How does a binder grip a surface that is part polar backbone, part grease and part charge? That is the problem at this site on a GCN5-related N-acetyltransferase from Terriglobia. A strand offers backbone groups that need precisely placed hydrogen-bond partners, a neighboring helix offers nonpolar side chains, and arginines and glutamates are scattered across both.

The binder is a 126-residue nanobody, numbered sequentially along its chain rather than by an antibody scheme. Nothing here is measured in a lab: the structures are predictions, and each effect is judged from the computed interface.

The target sequence: MTETRIRPATSADIATVVRHRQQMFADMGRGTRADLDAMGTTTTTYLRDAMPAGRYQGWLAETAEGRVVAGVGIAIVAWPGSPDDLAPRRGWVINVYTEAEYRRRGIAKRLMEMLVEWCRANGFGSVALHASPLGRALYEGIGFKPTNEMRLKL

The starting nanobody: QVQLQESGGGLVQAGGSLRLSCAASGNTSNILIYGWYRQAPGKERELVASIFLSGSTNYADSVKGRFTISRDNAKNTVYLQMNSLKPEDTAVYYCAASTYVWLRGGVFKEKDADYWGQGTQVTVSS

Predicted complex (target, then binder):
């Protein structure tokens, strides 16, 4: 039985986080190979800037041997606040991915719980995401609620 | 890197109280668990208390009800409030921290500590 541990991601993990994002979209059937390669480039550029600036925080699950098998992250932006949440920041969960052979072991749930507790400890009043159909039950089980977000494609 | 610096140790009479502090500096945002260990002369180092990022705590049986661990995330400081002190509590107290947790583990193990302080002496006289 493989022991699994969870740790923060660092800049050394950027390639792994990019691959997780590419695989996440590929699993949803979104984007051609060329689209995913292009996104890999923009994601790499983003992480190189955002991680040291504190605008991205991530966590990775790895075996005792150090092989990364899952991850989660949060993109953080400055925000003016609202009357019910004056925090000067908002966060969006991205890059939720678990390798196929490691799924259904509670890894994604534990990663999300870690992320939520980190947000609570760091002055977030809320955290948001766009749920895939396959992820919805997990997020609802943690306590995420749907909202009235509206999107216009331009 | 993270540095841990303990303070608040000293000499106290049995039945007295002390509060230990552990100030963390450096890249502290990656720390997931803090703990207090102690080592009495001739004994192995043992976990006294630990606190997880969520605020969940664990205590050695010998200190339950007498010691309280807490953390102040704004100050990057962890405290150990020690009440009803006994001569058996005499030891060097060490702050420790870990940057990871096990998927199914709830106990902070010595082997998992990434960072250690230098220790502070607590002496409880009869």

At the outset, the binder's CDR3 loop lies along the target's strand, with Val101 and Leu103 making backbone hydrogen bonds to target Ile6 and Thr4. On the helix, Leu32 of CDR1 touches target Met114, and Leu53 of CDR2 rests against target Glu117, Trp118 and Ala121. Each round makes substitutions in the best design so far, called the reference, and is compared with it.

The first round is Leu103→Ser in CDR3, and computed binding goes down sharply. Besides pairing with the strand, the leucine lies against target Thr4, Ile107 and Arg110. With serine, the model cannot place the nanobody reliably. Serine has the same backbone groups, so the likely loss is the nonpolar bulk that seats this part of the loop.

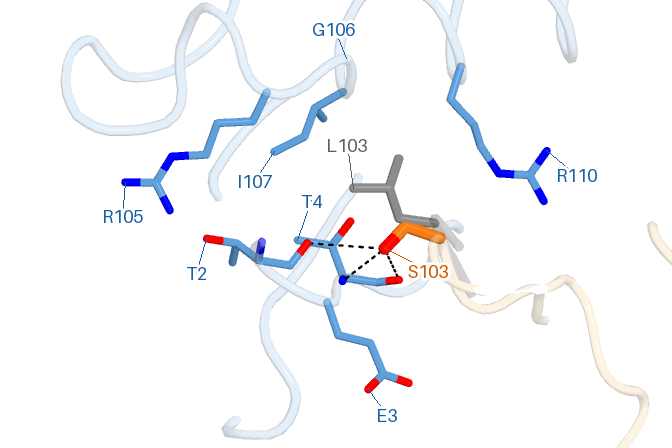
Leu103→Ser near target Thr4, Ile107 and Arg110, with the old side chain in gray, the new one in orange and target residues in blue. Each close-up shows one of several predicted models, with close polar atoms joined by dashes; the description keeps to bonds found in a majority of the models.

Phe108→Trp, also in CDR3, gives a far poorer predicted binder. The phenylalanine has no consistent target contact in the starting design, yet the tryptophan variant has no dependable binding pose. Contacts do not explain this, though a larger ring might disturb the loop's shape.

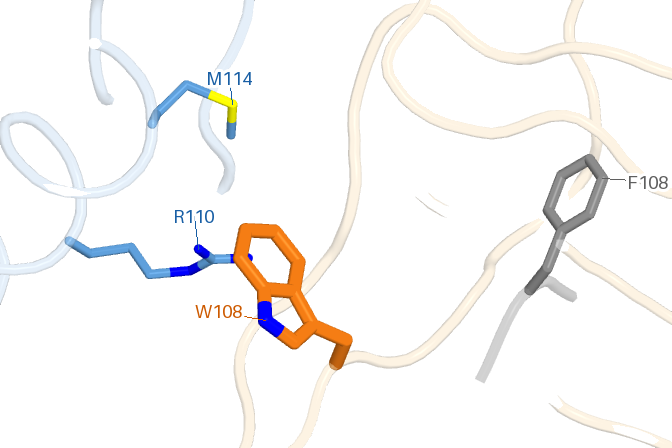
Phe108→Trp laid onto the earlier design's pose, with target Arg110 and Met114.

With Tyr100→Ala in CDR3, predicted binding is reduced. The tyrosine lies against target Arg5 and Arg7, whereas alanine reaches only Arg7. Binder Asp112 gains a salt bridge to Arg5, but in this setting that apparently does not make up for losing the ring.

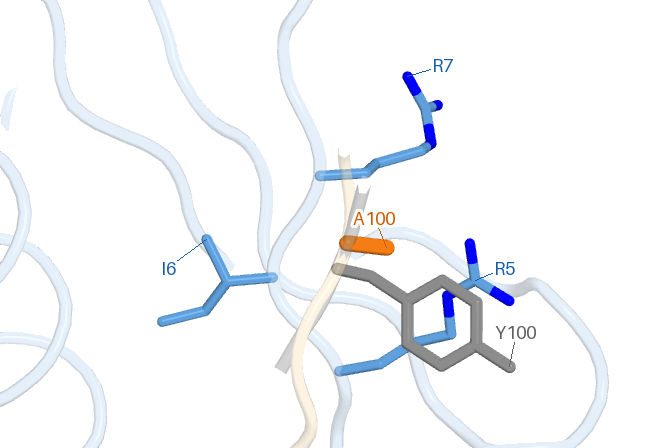
Tyr100→Ala beside target Arg5, Ile6 and Arg7.

Next comes Tyr100→Ala/Arg104→Gly, and computed binding goes up. Ala100 now touches both target arginines. Binder Arg104 had rested on target Met1, while the glycine only grazes target Arg110. Binder Leu103 shifts from target Ile107 to Ile6, and salt bridges link binder Lys109 to target Glu3 and binder Asp112 to target Arg5.

Comparison with the previous round shows that Gly104 makes the difference when Ala100 is present. Its flexibility may let the loop settle, or it may help to shed a positive charge near an arginine-rich surface. Both substitutions enter the reference.

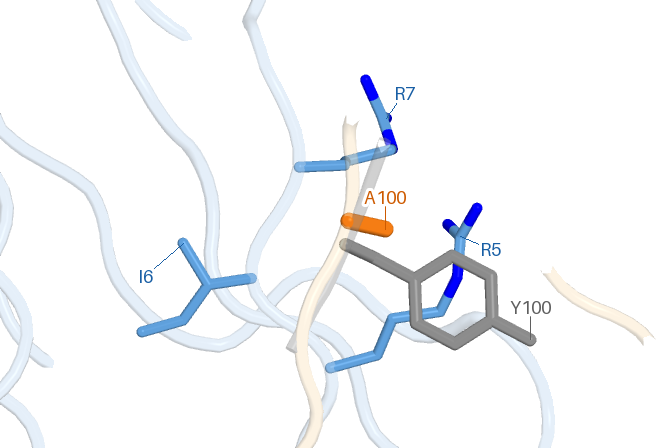
Tyr100→Ala, from the paired substitution, with target Arg5, Ile6 and Arg7.

Ala100→Leu/Gly104→Arg is computed to be strongly unfavorable. Leu100 touches target Arg5 but not Arg7, and the restored Arg104 only brushes target Met1. Binder Leu103 slides back from Ile6 to Ile107, binder Trp102 leaves target Ala64, and the Asp112 salt bridge disappears. Much of the previous rearrangement is undone, although the blame cannot be divided between the substitutions.

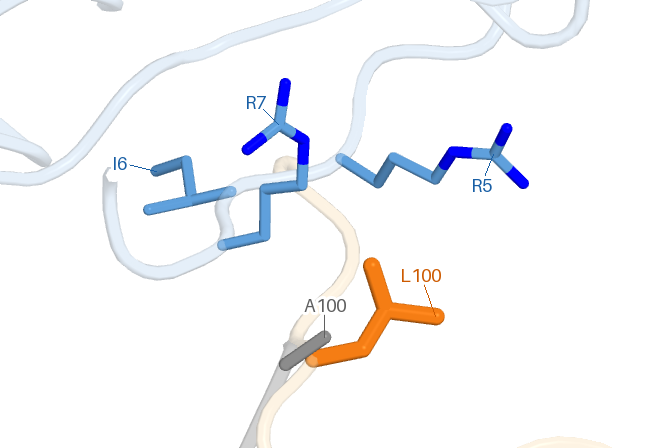
Ala100→Leu alongside target Arg5, Ile6 and Arg7.

Phe108→Trp is tried on the updated reference, where it is predicted to be very harmful. As before, the phenylalanine has no stable target contact and the variant cannot be placed with confidence. The changes at 100 and 104 do not seem to have made room for the larger ring.

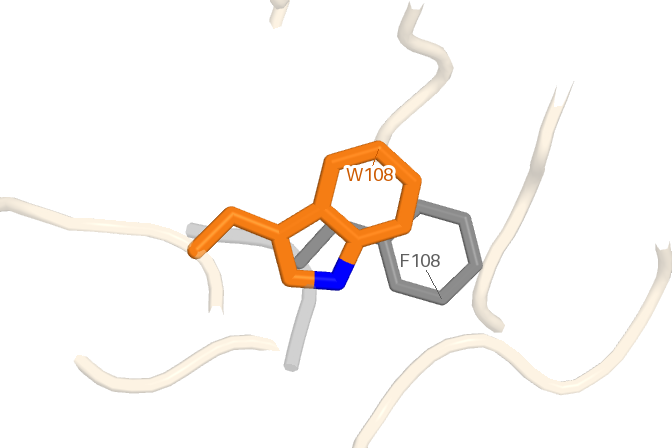
Phe108→Trp, with no target residue close enough to be drawn.

In CDR1, Ser29→Phe leaves predicted binding essentially unchanged. The backbone hydrogen bond to target Trp118 survives, and the new ring adds contact with that same tryptophan. A bond made through the backbone can tolerate very different side chains, and an extra contact need not bring a gain. The reference keeps serine.

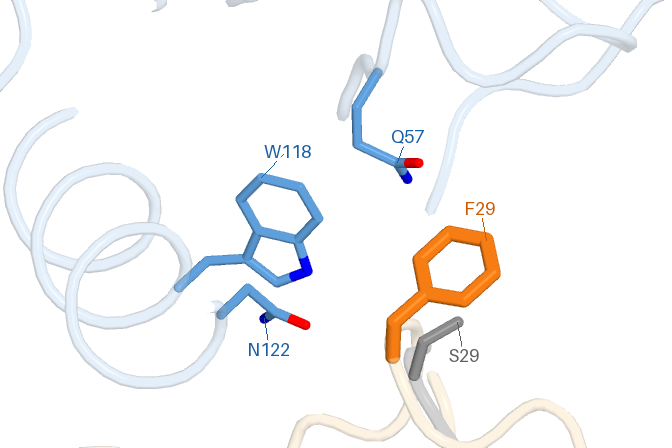
Ser29→Phe near target Gln57, Trp118 and Asn122.

The combination Ser29→Phe/Phe108→Trp is a poorer predicted binder. Phe29 keeps the backbone bond to target Trp118 and leans on target Gln57. Trp108 makes no lasting target contact, while binder Lys109 and Asp112 lose their salt bridges. Since Phe29 alone is neutral, the tryptophan is the likely cause, perhaps by displacing the stretch of CDR3 that follows it.

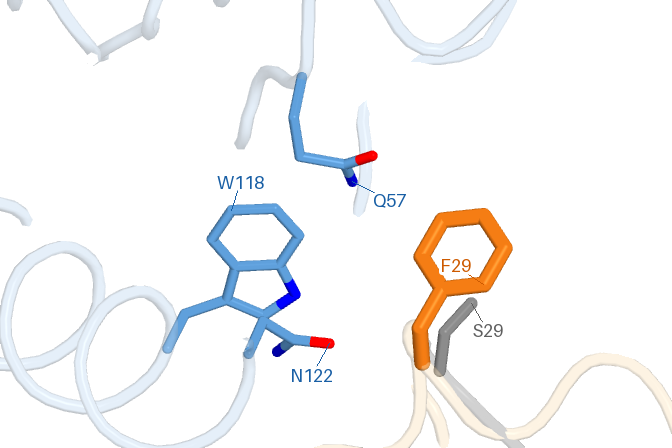
Ser29→Phe, from the paired substitution, with target Gln57, Trp118 and Asn122.

Computed binding goes down with Lys109→Ser in CDR3. The lysine forms a salt bridge with target Glu3, which short, uncharged serine cannot replace. The bridge from binder Asp112 to target Arg5 vanishes too, suggesting that these charge pairs help hold the loop against the strand together.

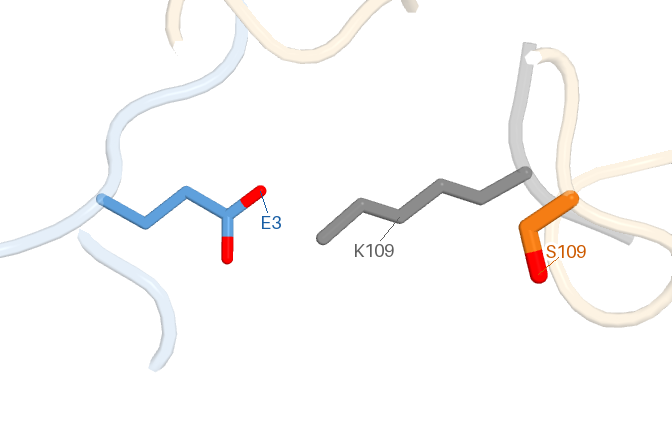
Lys109→Ser and target Glu3.

Trp102→Tyr, in the strand-pairing part of CDR3, is predicted to be harmless but no improvement. Tryptophan covers target Glu3, Thr4, Arg5 and Ala64, and tyrosine retains Glu3 and Arg5. Its neighbors adjust: binder Val101 gains contact with Ile6, Leu103 trades Ile6 for Ile107, and Ala100 lets go of Arg7. Either aromatic ring seems adequate, and tryptophan stays.

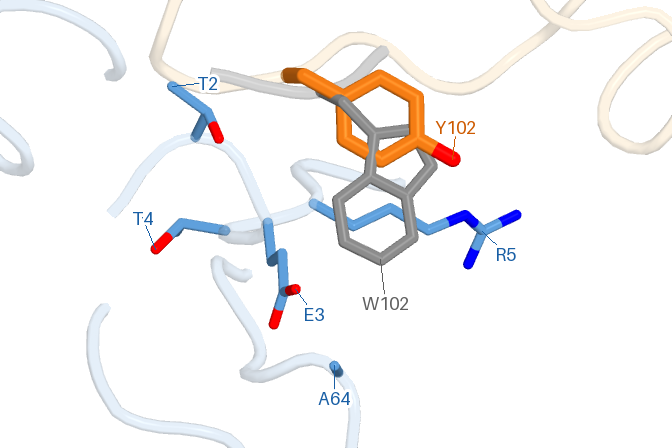
Trp102→Tyr with target Glu3, Thr4, Arg5 and Ala64.

After Leu32→Arg in CDR1, predicted binding is greatly reduced. Leucine against target Met114 is a natural nonpolar match, whereas the arginine variant yields no trustworthy pose. Pushing a long, charged side chain into this greasy patch probably costs both fit and favorable interactions with water.

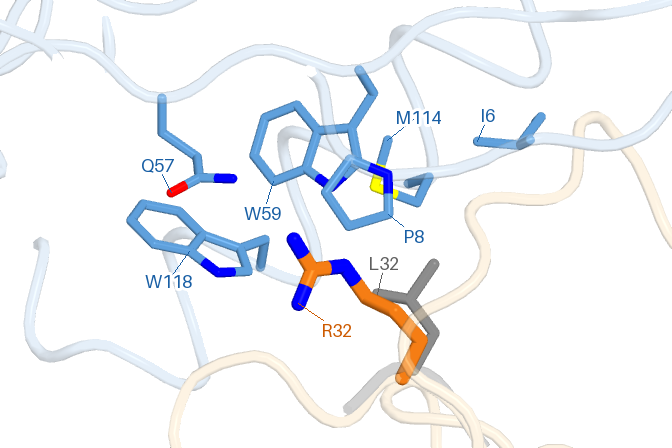
Leu32→Arg laid onto the earlier design's pose, near target Ile6, Pro8, Trp59, Met114 and Trp118.

Glu110→Met, in the binder's CDR3, produces a far better predicted binder. Neither side chain touches the target consistently, so direct contacts do not explain the gain. Elsewhere, binder Phe52 comes to rest on target Met114 and Glu117, and binder Ser29 adds a backbone hydrogen bond to target Asn122. Binder Asn30 loses a hydrogen bond to Gln57, Ala100 leaves Arg5, and Trp102 leaves Thr4.

Swapping a charge for a nonpolar side chain may change how CDR3 sits on the nanobody, bringing the other loops closer to the helix. Met110 joins the reference.

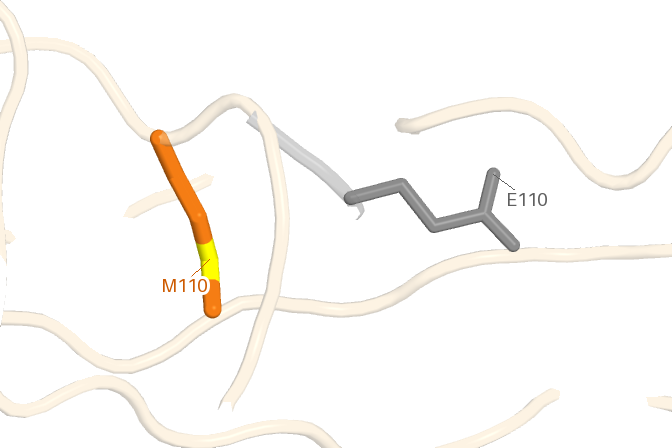
Glu110→Met with the old binder laid onto the new pose and no target residue close enough to be drawn.

Predicted binding is about the same with Ser54→Asp in CDR2. Aspartate touches target Glu117 just as serine does, while binder Ala100 regains Arg5 and binder Lys111 loses some contact with target Glu3. Like charges might be expected to repel, but water may screen them here. Serine is retained.

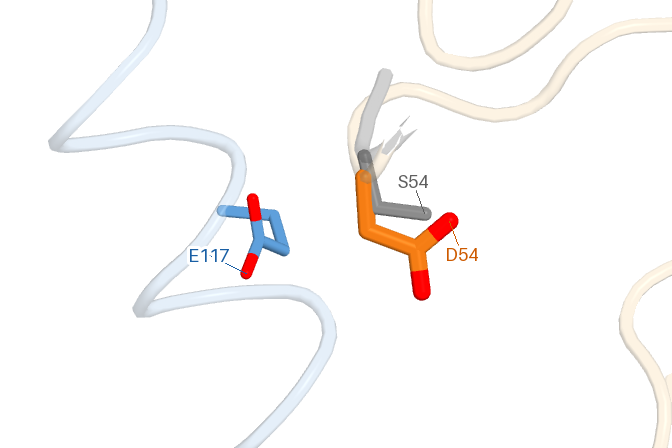
Ser54→Asp next to target Glu117.

At the same position, Ser54→Lys is computed to be unfavorable. Lysine forms no salt bridge with target Glu117 and lies against target Ala121 instead. Binder Leu53 loses its own contact with Ala121, and Ser29 loses its bond to Asn122, although Ala100 regains Arg5. Together with the aspartate result, this suggests that a short side chain matters more here than a complementary charge.

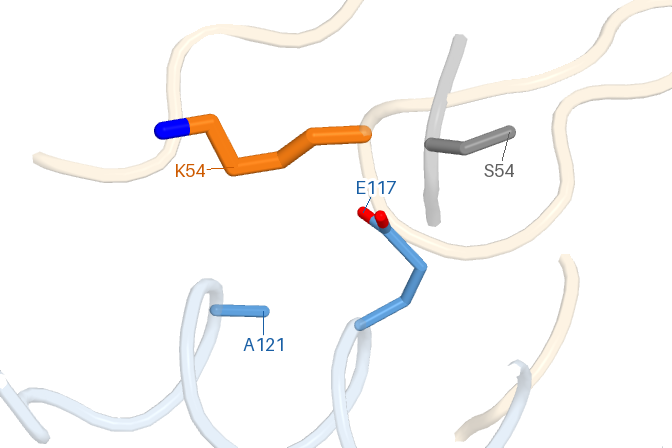
Ser54→Lys with target Glu117 and Ala121.

Phe52→Arg/Leu103→Ile, spanning CDR2 and CDR3, sends computed binding steeply down. Arg52 gains a salt bridge to target Glu117 but gives up the phenylalanine's contact with Met114. Ile103 keeps the backbone bond to Thr4 and the contact with target Arg110, and adds Ile6. Losing the aromatic cover on the helix is a plausible cause, but neither substitution is tested alone, and isoleucine's different branching could also matter.

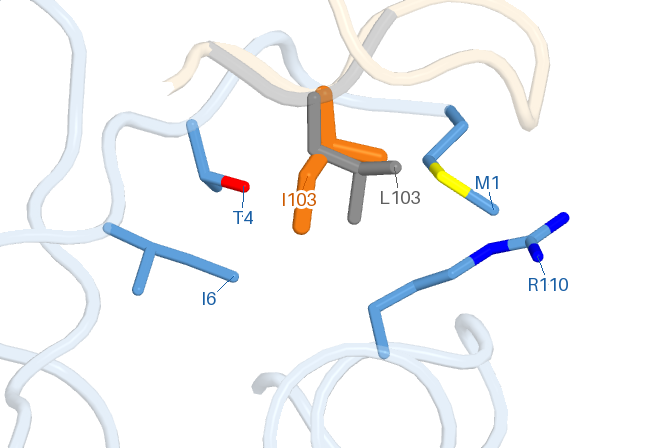
Leu103→Ile among target Met1, Thr4, Ile6 and Arg110.

Gly106→Ser/Phe108→Ile, both in CDR3, is predicted to be very harmful. Ser106 preserves the glycine's backbone hydrogen bond to target Arg110. In the current reference, Phe108 lies against target Arg110 and Met114, while isoleucine reaches only Arg110. Binder Ser29, Phe52 and Leu53 also lose contacts along the helix, as Asn30, Ala100 and Leu103 gain some elsewhere. The lost ring, the lost glycine flexibility or both could be responsible.

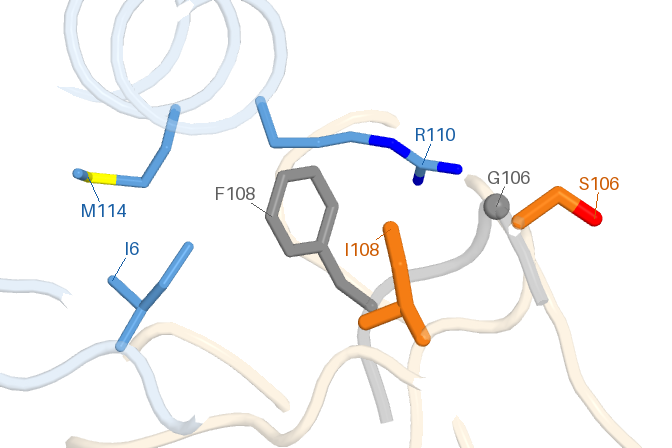
Gly106→Ser/Phe108→Ile with target Ile6, Arg110 and Met114.

The best design overall carries Tyr100→Ala/Arg104→Gly/Glu110→Met. It is a far better predicted binder than the starting nanobody, and its interface is modelled with confidence.

Its sequence: QVQLQESGGGLVQAGGSLRLSCAASGNTSNILIYGWYRQAPGKERELVASIFLSGSTNYADSVKGRFTISRDNAKNTVYLQMNSLKPEDTAVYYCAASTAVWLGGGVFKMKDADYWGQGTQVTVSS

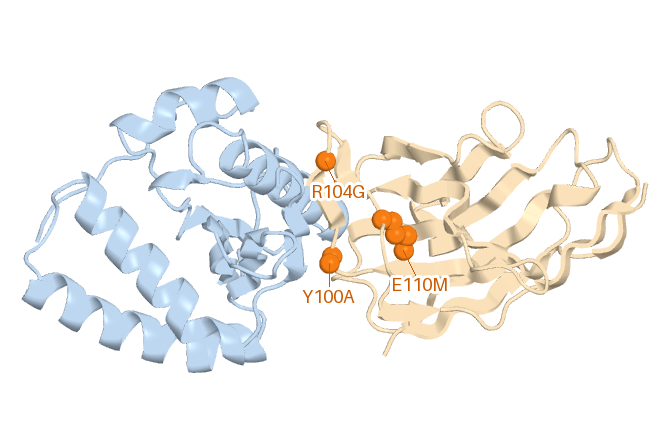
The whole final complex, with the target in pale blue, the binder in pale orange and the side chains that differ from the start as orange spheres.

For this target, the predictions favor a binder that pairs with the strand while covering the helix with nonpolar side chains. Along the strand, binder Val101 and Leu103 supply backbone hydrogen bonds to target Ile6 and Thr4. Position 103 does well with leucine, and position 102 accepts tryptophan or tyrosine. A lysine near target Glu3 is also favored, a role played by binder Lys109 in an earlier reference and by Lys111 in the final model.

On the helix, binder Leu32, Phe52 and Phe108 gather around target Met114, while Leu53 covers Glu117, Trp118 and Ala121. Binder positions 29 and 106 contribute through their backbones, and position 54 suits a short side chain. Within CDR3, the predictions favor glycine at 104 alongside alanine at 100, and methionine over glutamate at 110, even though Gly104 and Met110 have little or no target contact.

They disfavor serine at 103 or 109, tryptophan at 108, arginine at 32 and lysine at 54. The paired substitutions that remove Phe52 or Phe108 also fare badly, so both rings are safest kept, even where a replacement offers a new salt bridge.